The target is a BspA family leucine-rich repeat surface protein from Campylobacter, possibly a single domain of it: MYSMFQGCHDFNQPLGDWDVRKVETMAGMFWGCESFNQNISKWNVGRVENMNSMFSRCYDFNQPLGDWDVRKVENMNSMFSSCKSFNQSLAKWDVKSVKSMRFMFHKCYVFNQDISKWDVRKDQYTENTFLDCPIDNSNKPKALQELSI

The starting binder is a nanobody, numbered sequentially along its chain: QVQLQESGGGLEQAGDSLRLSCAASGLTLDFRLTGWFRQAPGKEREFVAYIRVSSGTTYYTNSVKGRFTISRDNAKNTVYLQMNSLKPEDTAVYYCAREKASDYPNDPYDVVYWGQGTQVTVSS

Computed backbone of the complex, before any changes:
């Protein structure tokens, strides 16, 4: 499902009942779908390895994803970049297989959910994960929290 | 090339209202969002409000919701920020912004065009 709806600015059709159990990549799937806000919380994403830019520039997107099994996902770069409305809990996500989450929440202007329990390691690429994101420091993964002096 | 000219800044008292305008001139650009950022002394520039060109959908930072209203006049190529119930914390240089989305899915850097800024000062 690589880039399936990429650049479809007005796309907002129901697809919550799609069978995605065999999908291994969703990279760029909804990139630039500015109006997309359909409930896909029931998707079985358990085989997906790549979610790079999946919701990048989905300005209206704010649907629950907390029950997604993301344990096989290796790339979350820019996954929610410019999601101007997104503020859903991701606390249950197991991100230990993720190799890179660069810019994951870049320009998420309202995102402030508690992901402090995410196990983020030094060997993961995490540059600018929260650039221009108002997330409270205490809600960031502990490895990514800014130290006070 | 786009030139953005802000106007309407000034000195107000807490509780007052102020309306900012931003007129755009120059080349036509394919942009998705237009709006306002602000920068208080010693702080990073922060998002205030955007309006989506295609639908008119509006987005606000939490601290201004219910007090500020963004609007757009397509015929004048102008965006407005109506700022009601001003607080001293709203004191900043306000920048007009236009955001052109990148055509590349892996590029996190949307191009943002900035005005020169207009000072808003709110005294208690």

The site lies in target loops, mixing acidic D10, E34 and D60, basic R57, K84 and K107, and aromatic Y59, F103 and Y109. All structures and binding outcomes here are computed, not measured. Substitutions always refer to the binder, and each step modifies the current lead, initially the starting design.

Are R32N, R52Q and Y109Q, one in each CDR, together a gain or a loss for binding?

Prediction: Seemingly a large loss. The arginines formed salt bridges with target E34 and D60, while the tyrosine rested against target F103. Neutral amides offer neither charge nor ring, and the variant has no reliable pose.

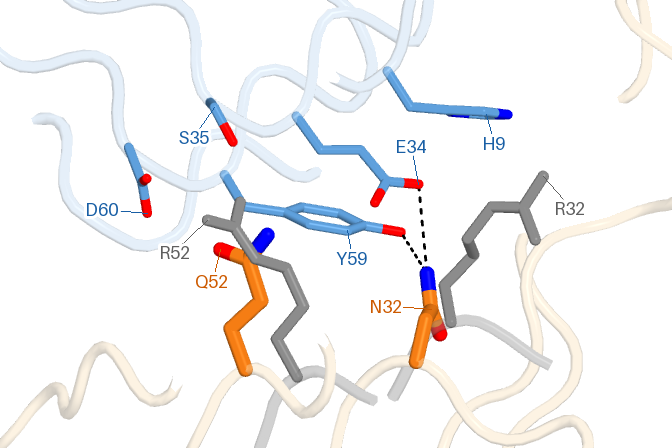
R52Q and R32N with target E34, Y59 and D60; old side chains are gray, new ones orange and target residues blue. Each close-up shows one of several predicted models, with close polar atoms joined by dashes; only those that persist from model to model count as bonds in the text.

Quick check on Y50I in CDR2 with Y104M and N106P in CDR3: gain, loss or wash?

Prediction: A large loss. Binder Y50 lay against target Y109, binder Y104 grazed target W31, and binder N106 hydrogen-bonded to target N52. Proline may also constrain the loop, but without a trustworthy pose the cause stays open.

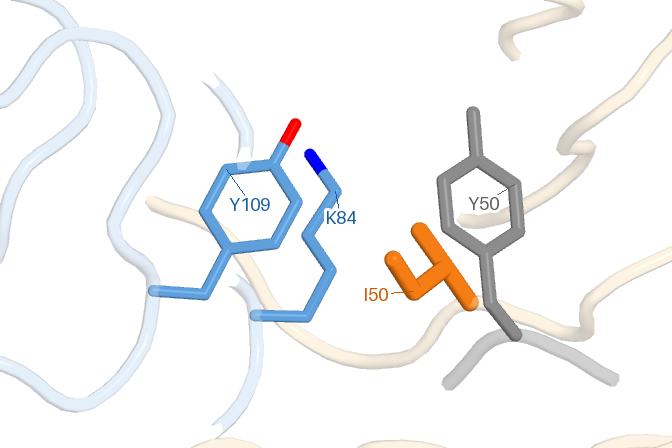
Y50I with target K84 and Y109.

Do L33A, R52I and P105A, spread across the CDRs, make the association less stable?

Prediction: Yes, much less stable. The alanines shrink side chains that touched target Y59 and W31, and isoleucine cannot reproduce arginine's bonds to target E34, S35 and D60. The binder's placement becomes uncertain.

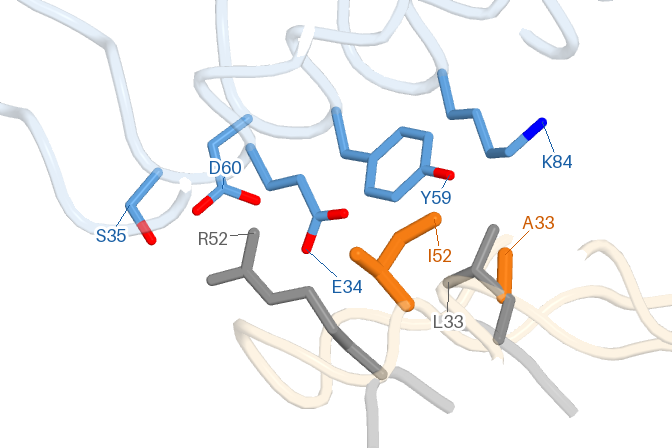
R52I and L33A with target E34, Y59 and D60.

Good or bad for binding: A101P and P105F in CDR3?

Prediction: Good, and this becomes the current lead. Position 101 keeps its contact with target R57. At 105, phenylalanine gives up a backbone hydrogen bond to target S53 but stays against target W31 and reaches Y2 and G28. Broader packing or a stiffer loop at 101 may help.

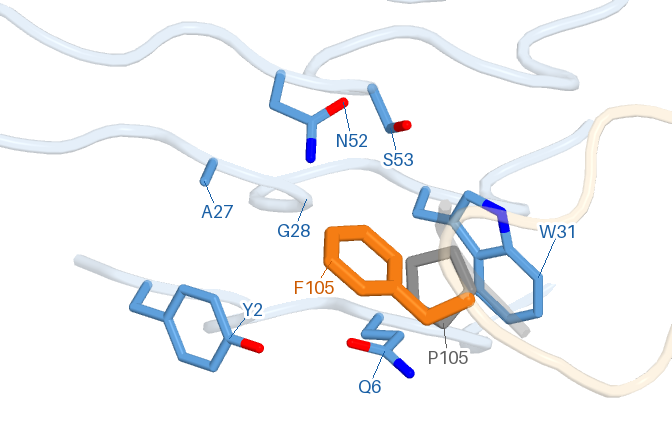
P105F with target Y2, G28, W31 and S53.

Would a variant with R52H and Y59V in CDR2 and Y104S in CDR3 outcompete the current lead?

Prediction: Yes, plausibly, so all are kept. Histidine trades arginine's salt bridge with target D60 for a hydrogen bond, and binder S55 and T57 now bond to that carboxylate too. Valine leaves target Y59, D60 and K84 for S85 and V110, while position 104 still only brushes target W31. Smaller side chains may let CDR2 settle around the acid.

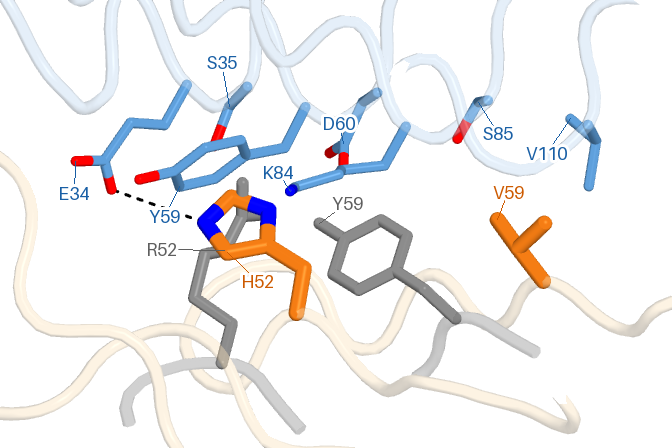
R52H and Y59V with target D60, S85 and V110.

With H52K in CDR2 and F105M in CDR3, is the binder stronger or weaker?

Prediction: Weaker. Lysine restores a salt bridge to target D60, but binder S55 and T57 lose their hydrogen bonds to it. Methionine keeps target W31 while releasing Q6 and G28. A network of neutral donors may suit this acid better than a long cation.

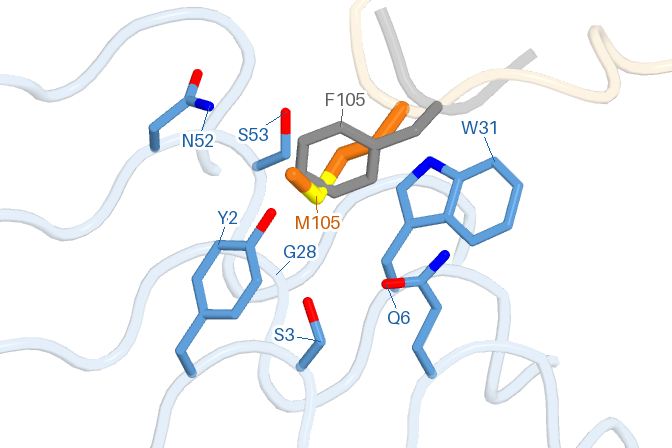
F105M with target Q6, G28 and W31.

Would you call T34M in CDR1 a gain or a loss?

Prediction: Seemingly a gain, and it is carried forward. Neither side chain steadily touches the target, so direct contacts do not explain it. Binder S54 gains a hydrogen bond to target D10, and binder D110 a backbone bond to target K107, suggesting that methionine repositions the loops indirectly.

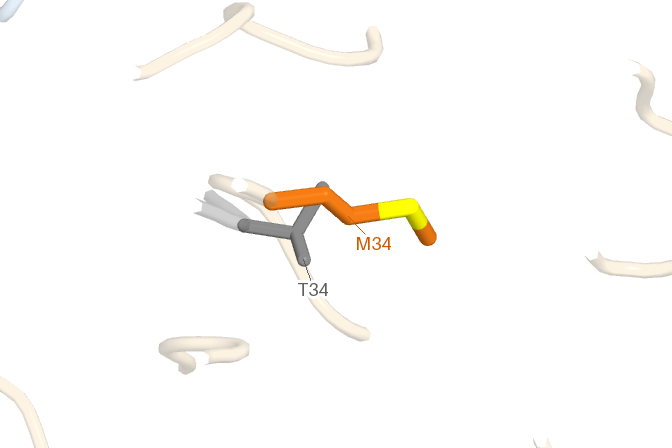
T34M, with no target residue near enough to draw.

Gain, loss or wash for S54T, T57H and V59I, all in CDR2?

Prediction: Gain, giving a new lead. Threonine at 54 loses the hydrogen bond to target D10. Histidine stays against target D60 but moves its hydrogen bond to target S85, and isoleucine exchanges target V110 for K84 while retaining S85. The larger side chains may fill this patch better.

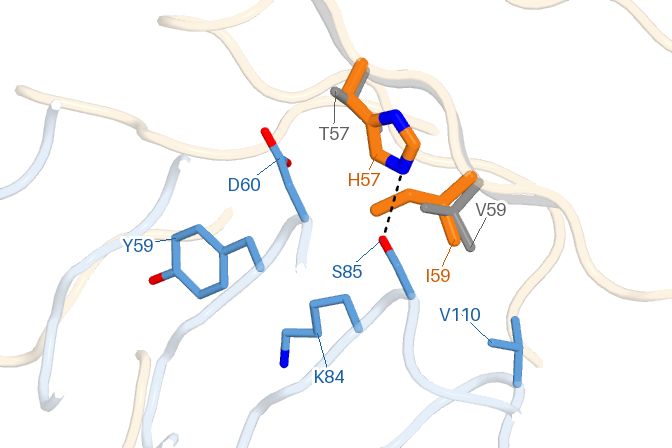
V59I and T57H with target D60, K84 and S85.

Is the complex destabilized by R32Y and L33E in CDR1 with Y109W in CDR3?

Prediction: Yes, greatly. Position 32 loses its salt bridge with target E34, and the new glutamate sits near that same acid, probably repelling it. Tryptophan keeps target F103 but swaps H106 for L131. Binder D110 also loses its bonds to target Y59 and K84.

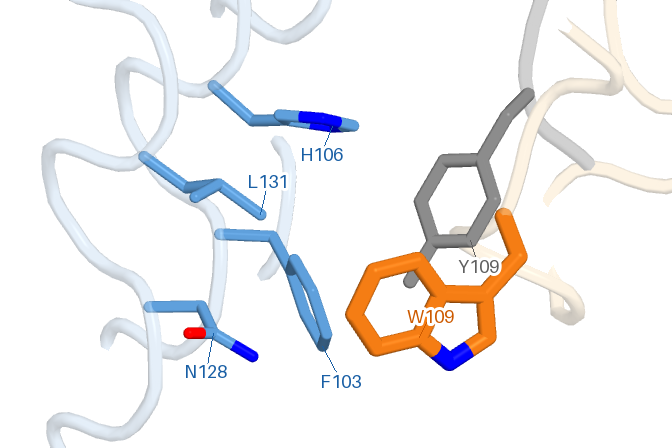
Y109W with target F103, H106 and L131.

Are Y50K in CDR2, and Y109L and D110S in CDR3, good or bad for binding?

Prediction: Very bad. The rings that met target Y109, F103 and H106 disappear, along with the aspartate that paired with target K84. Adding lysine near a basic patch may compound this, though no dependable pose emerges to show it.

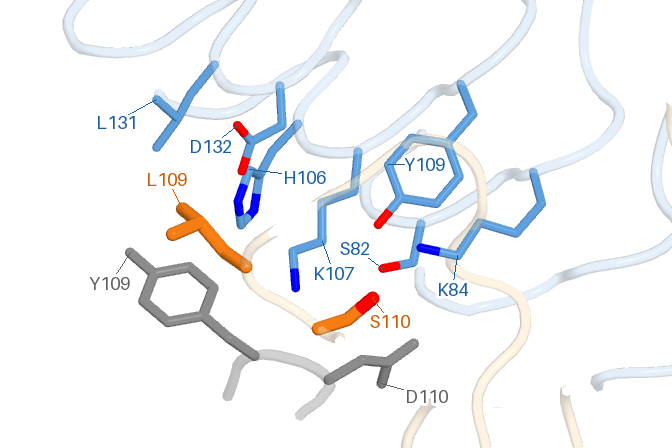
D110S and Y109L, overlaid on the earlier design's pose, with target K84, H106 and K107.

Could L33P in CDR1, with P101I and Y109F in CDR3, outcompete the current lead?

Prediction: No, it would plausibly lose by far. Position 33 lets go of target Y59 and K84, and position 101 leaves target R57. Phenylalanine preserves the contacts with target F103 and H106, so moving the proline is the likelier problem, although the missing hydroxyl is not cleared.

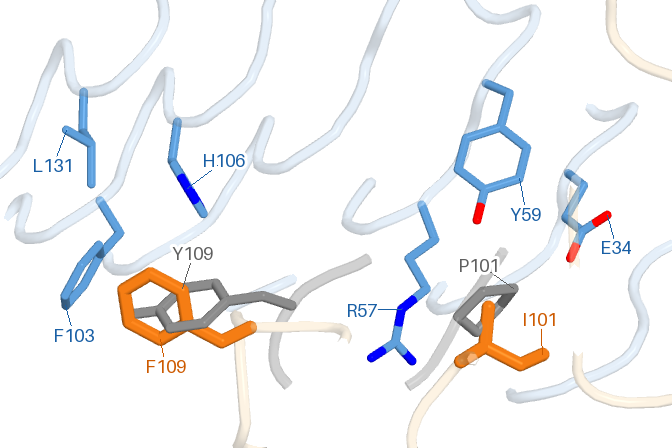
Y109F and P101I with target R57, F103 and H106.

Stronger or weaker: R32H in CDR1, plus H52Q and S55N in CDR2?

Prediction: Weaker. Position 32 exchanges its salt bridge with target E34 for a hydrogen bond. Glutamine still bonds to target D60 but loses E34 and S35, while asparagine bonds to both S35 and D60. That extra bond apparently cannot offset the looser hold on target E34.

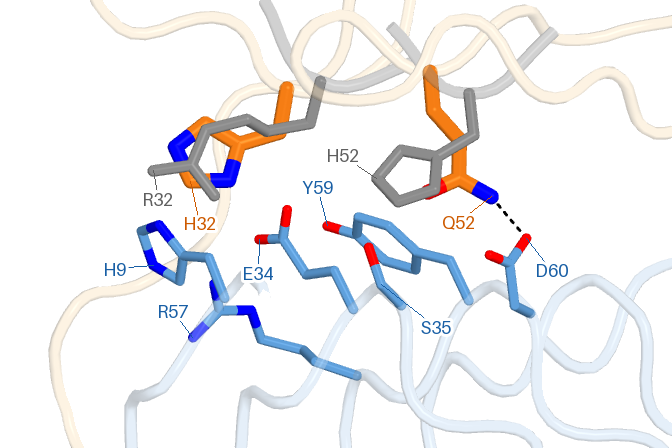
H52Q and R32H with target E34, S35 and D60.

In your view, is D110H in CDR3 a gain or a loss?

Prediction: Seemingly a loss. Histidine keeps the hydrogen bond to target Y59 and the backbone bond to K107, and it touches target R57, but the salt bridge with target K84 vanishes. With only this residue changed, the result suggests that negative charge matters here.

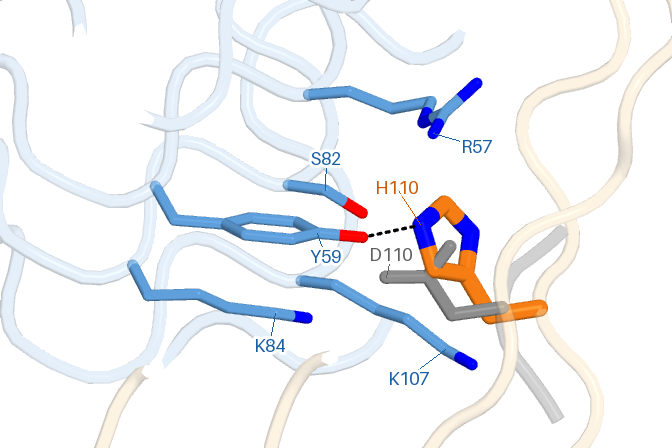
D110H with target R57, Y59 and K84.

How about R32V in CDR1 with T54G and H57R in CDR2: gain, loss or wash?

Prediction: A large loss. Valine keeps target Y59 but abandons E34, and glycine removes a side chain that only skimmed target D10 and S35. Arginine at 57 gains a salt bridge with target D60 but drops the bond to S85. Charge at D60 seemingly does not compensate for these losses.

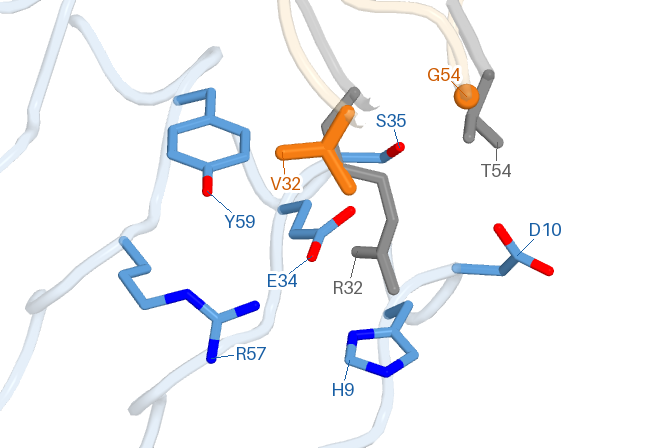
R32V and T54G with target D10, E34 and Y59.

Do L33V in CDR1 and P101R in CDR3 make the association less stable?

Prediction: Yes, much less. Valine retains target Y59 and K84, and arginine adds bonds to target H9, G32 and E34. Yet binder Y50 leaves target Y109, and binder D110 loses its bond to target Y59. The new contacts may come at the cost of shifting the interface.

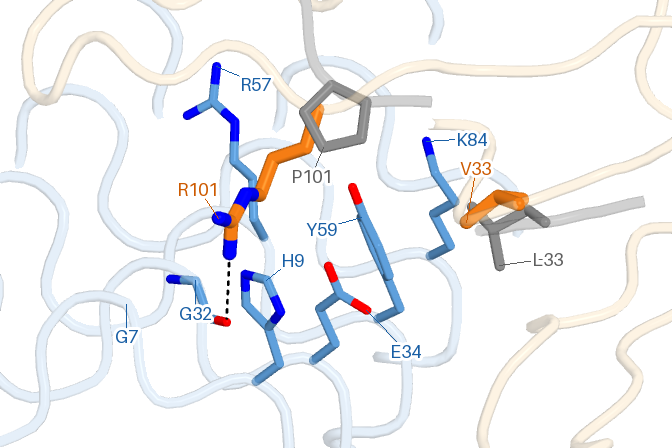
P101R and L33V with target H9, E34, R57 and Y59.

The best design comes from the eighth step and carries T34M, R52H, S54T, T57H, Y59I, A101P, Y104S and P105F. It has a confidently modelled interface and is predicted to bind far better than the start: QVQLQESGGGLEQAGDSLRLSCAASGLTLDFRLMGWFRQAPGKEREFVAYIHVTSGHTIYTNSVKGRFTISRDNAKNTVYLQMNSLKPEDTAVYYCAREKPSDSFNDPYDVVYWGQGTQVTVSS

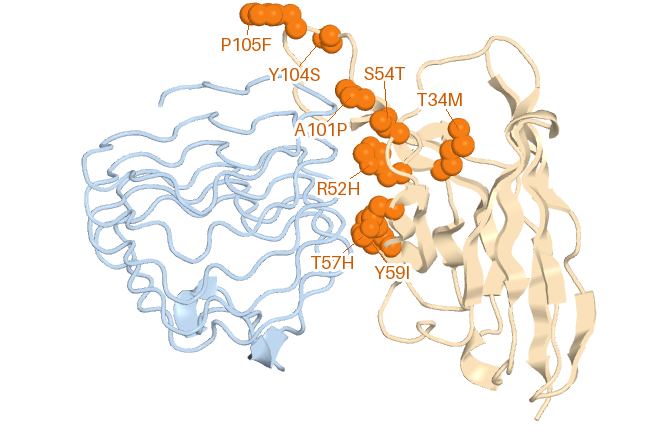
The final complex, with the target pale blue, the binder pale orange and side chains that differ from the start as orange spheres.

So what does this target want? The predictions favor opposite charges in particular places: binder R32 against target E34, and binder E99 and D110 against target K84. Around target D60 they favor compact polar side chains, binder H52, S55 and H57. Binder L33 and I59 supply hydrophobic packing on either target Y59 or S85, and both touch K84.

Aromatic binder F37, F47 and Y50 gather on target Y109, while binder Y109 meets target F103 and H106. Proline at binder 101 rests against target R57. Binder M34 is favored without steady contact, and F105 is retained although its earlier packing does not persist.

The predictions discourage removing the charges at binder 32 and 110, placing an acid near target E34, and disturbing the aromatic contacts or binder P101. Added salt bridges bring no predicted benefit when neighboring contacts give way. Only T34M and D110H are tested alone, so the other preferences are inferred from combinations.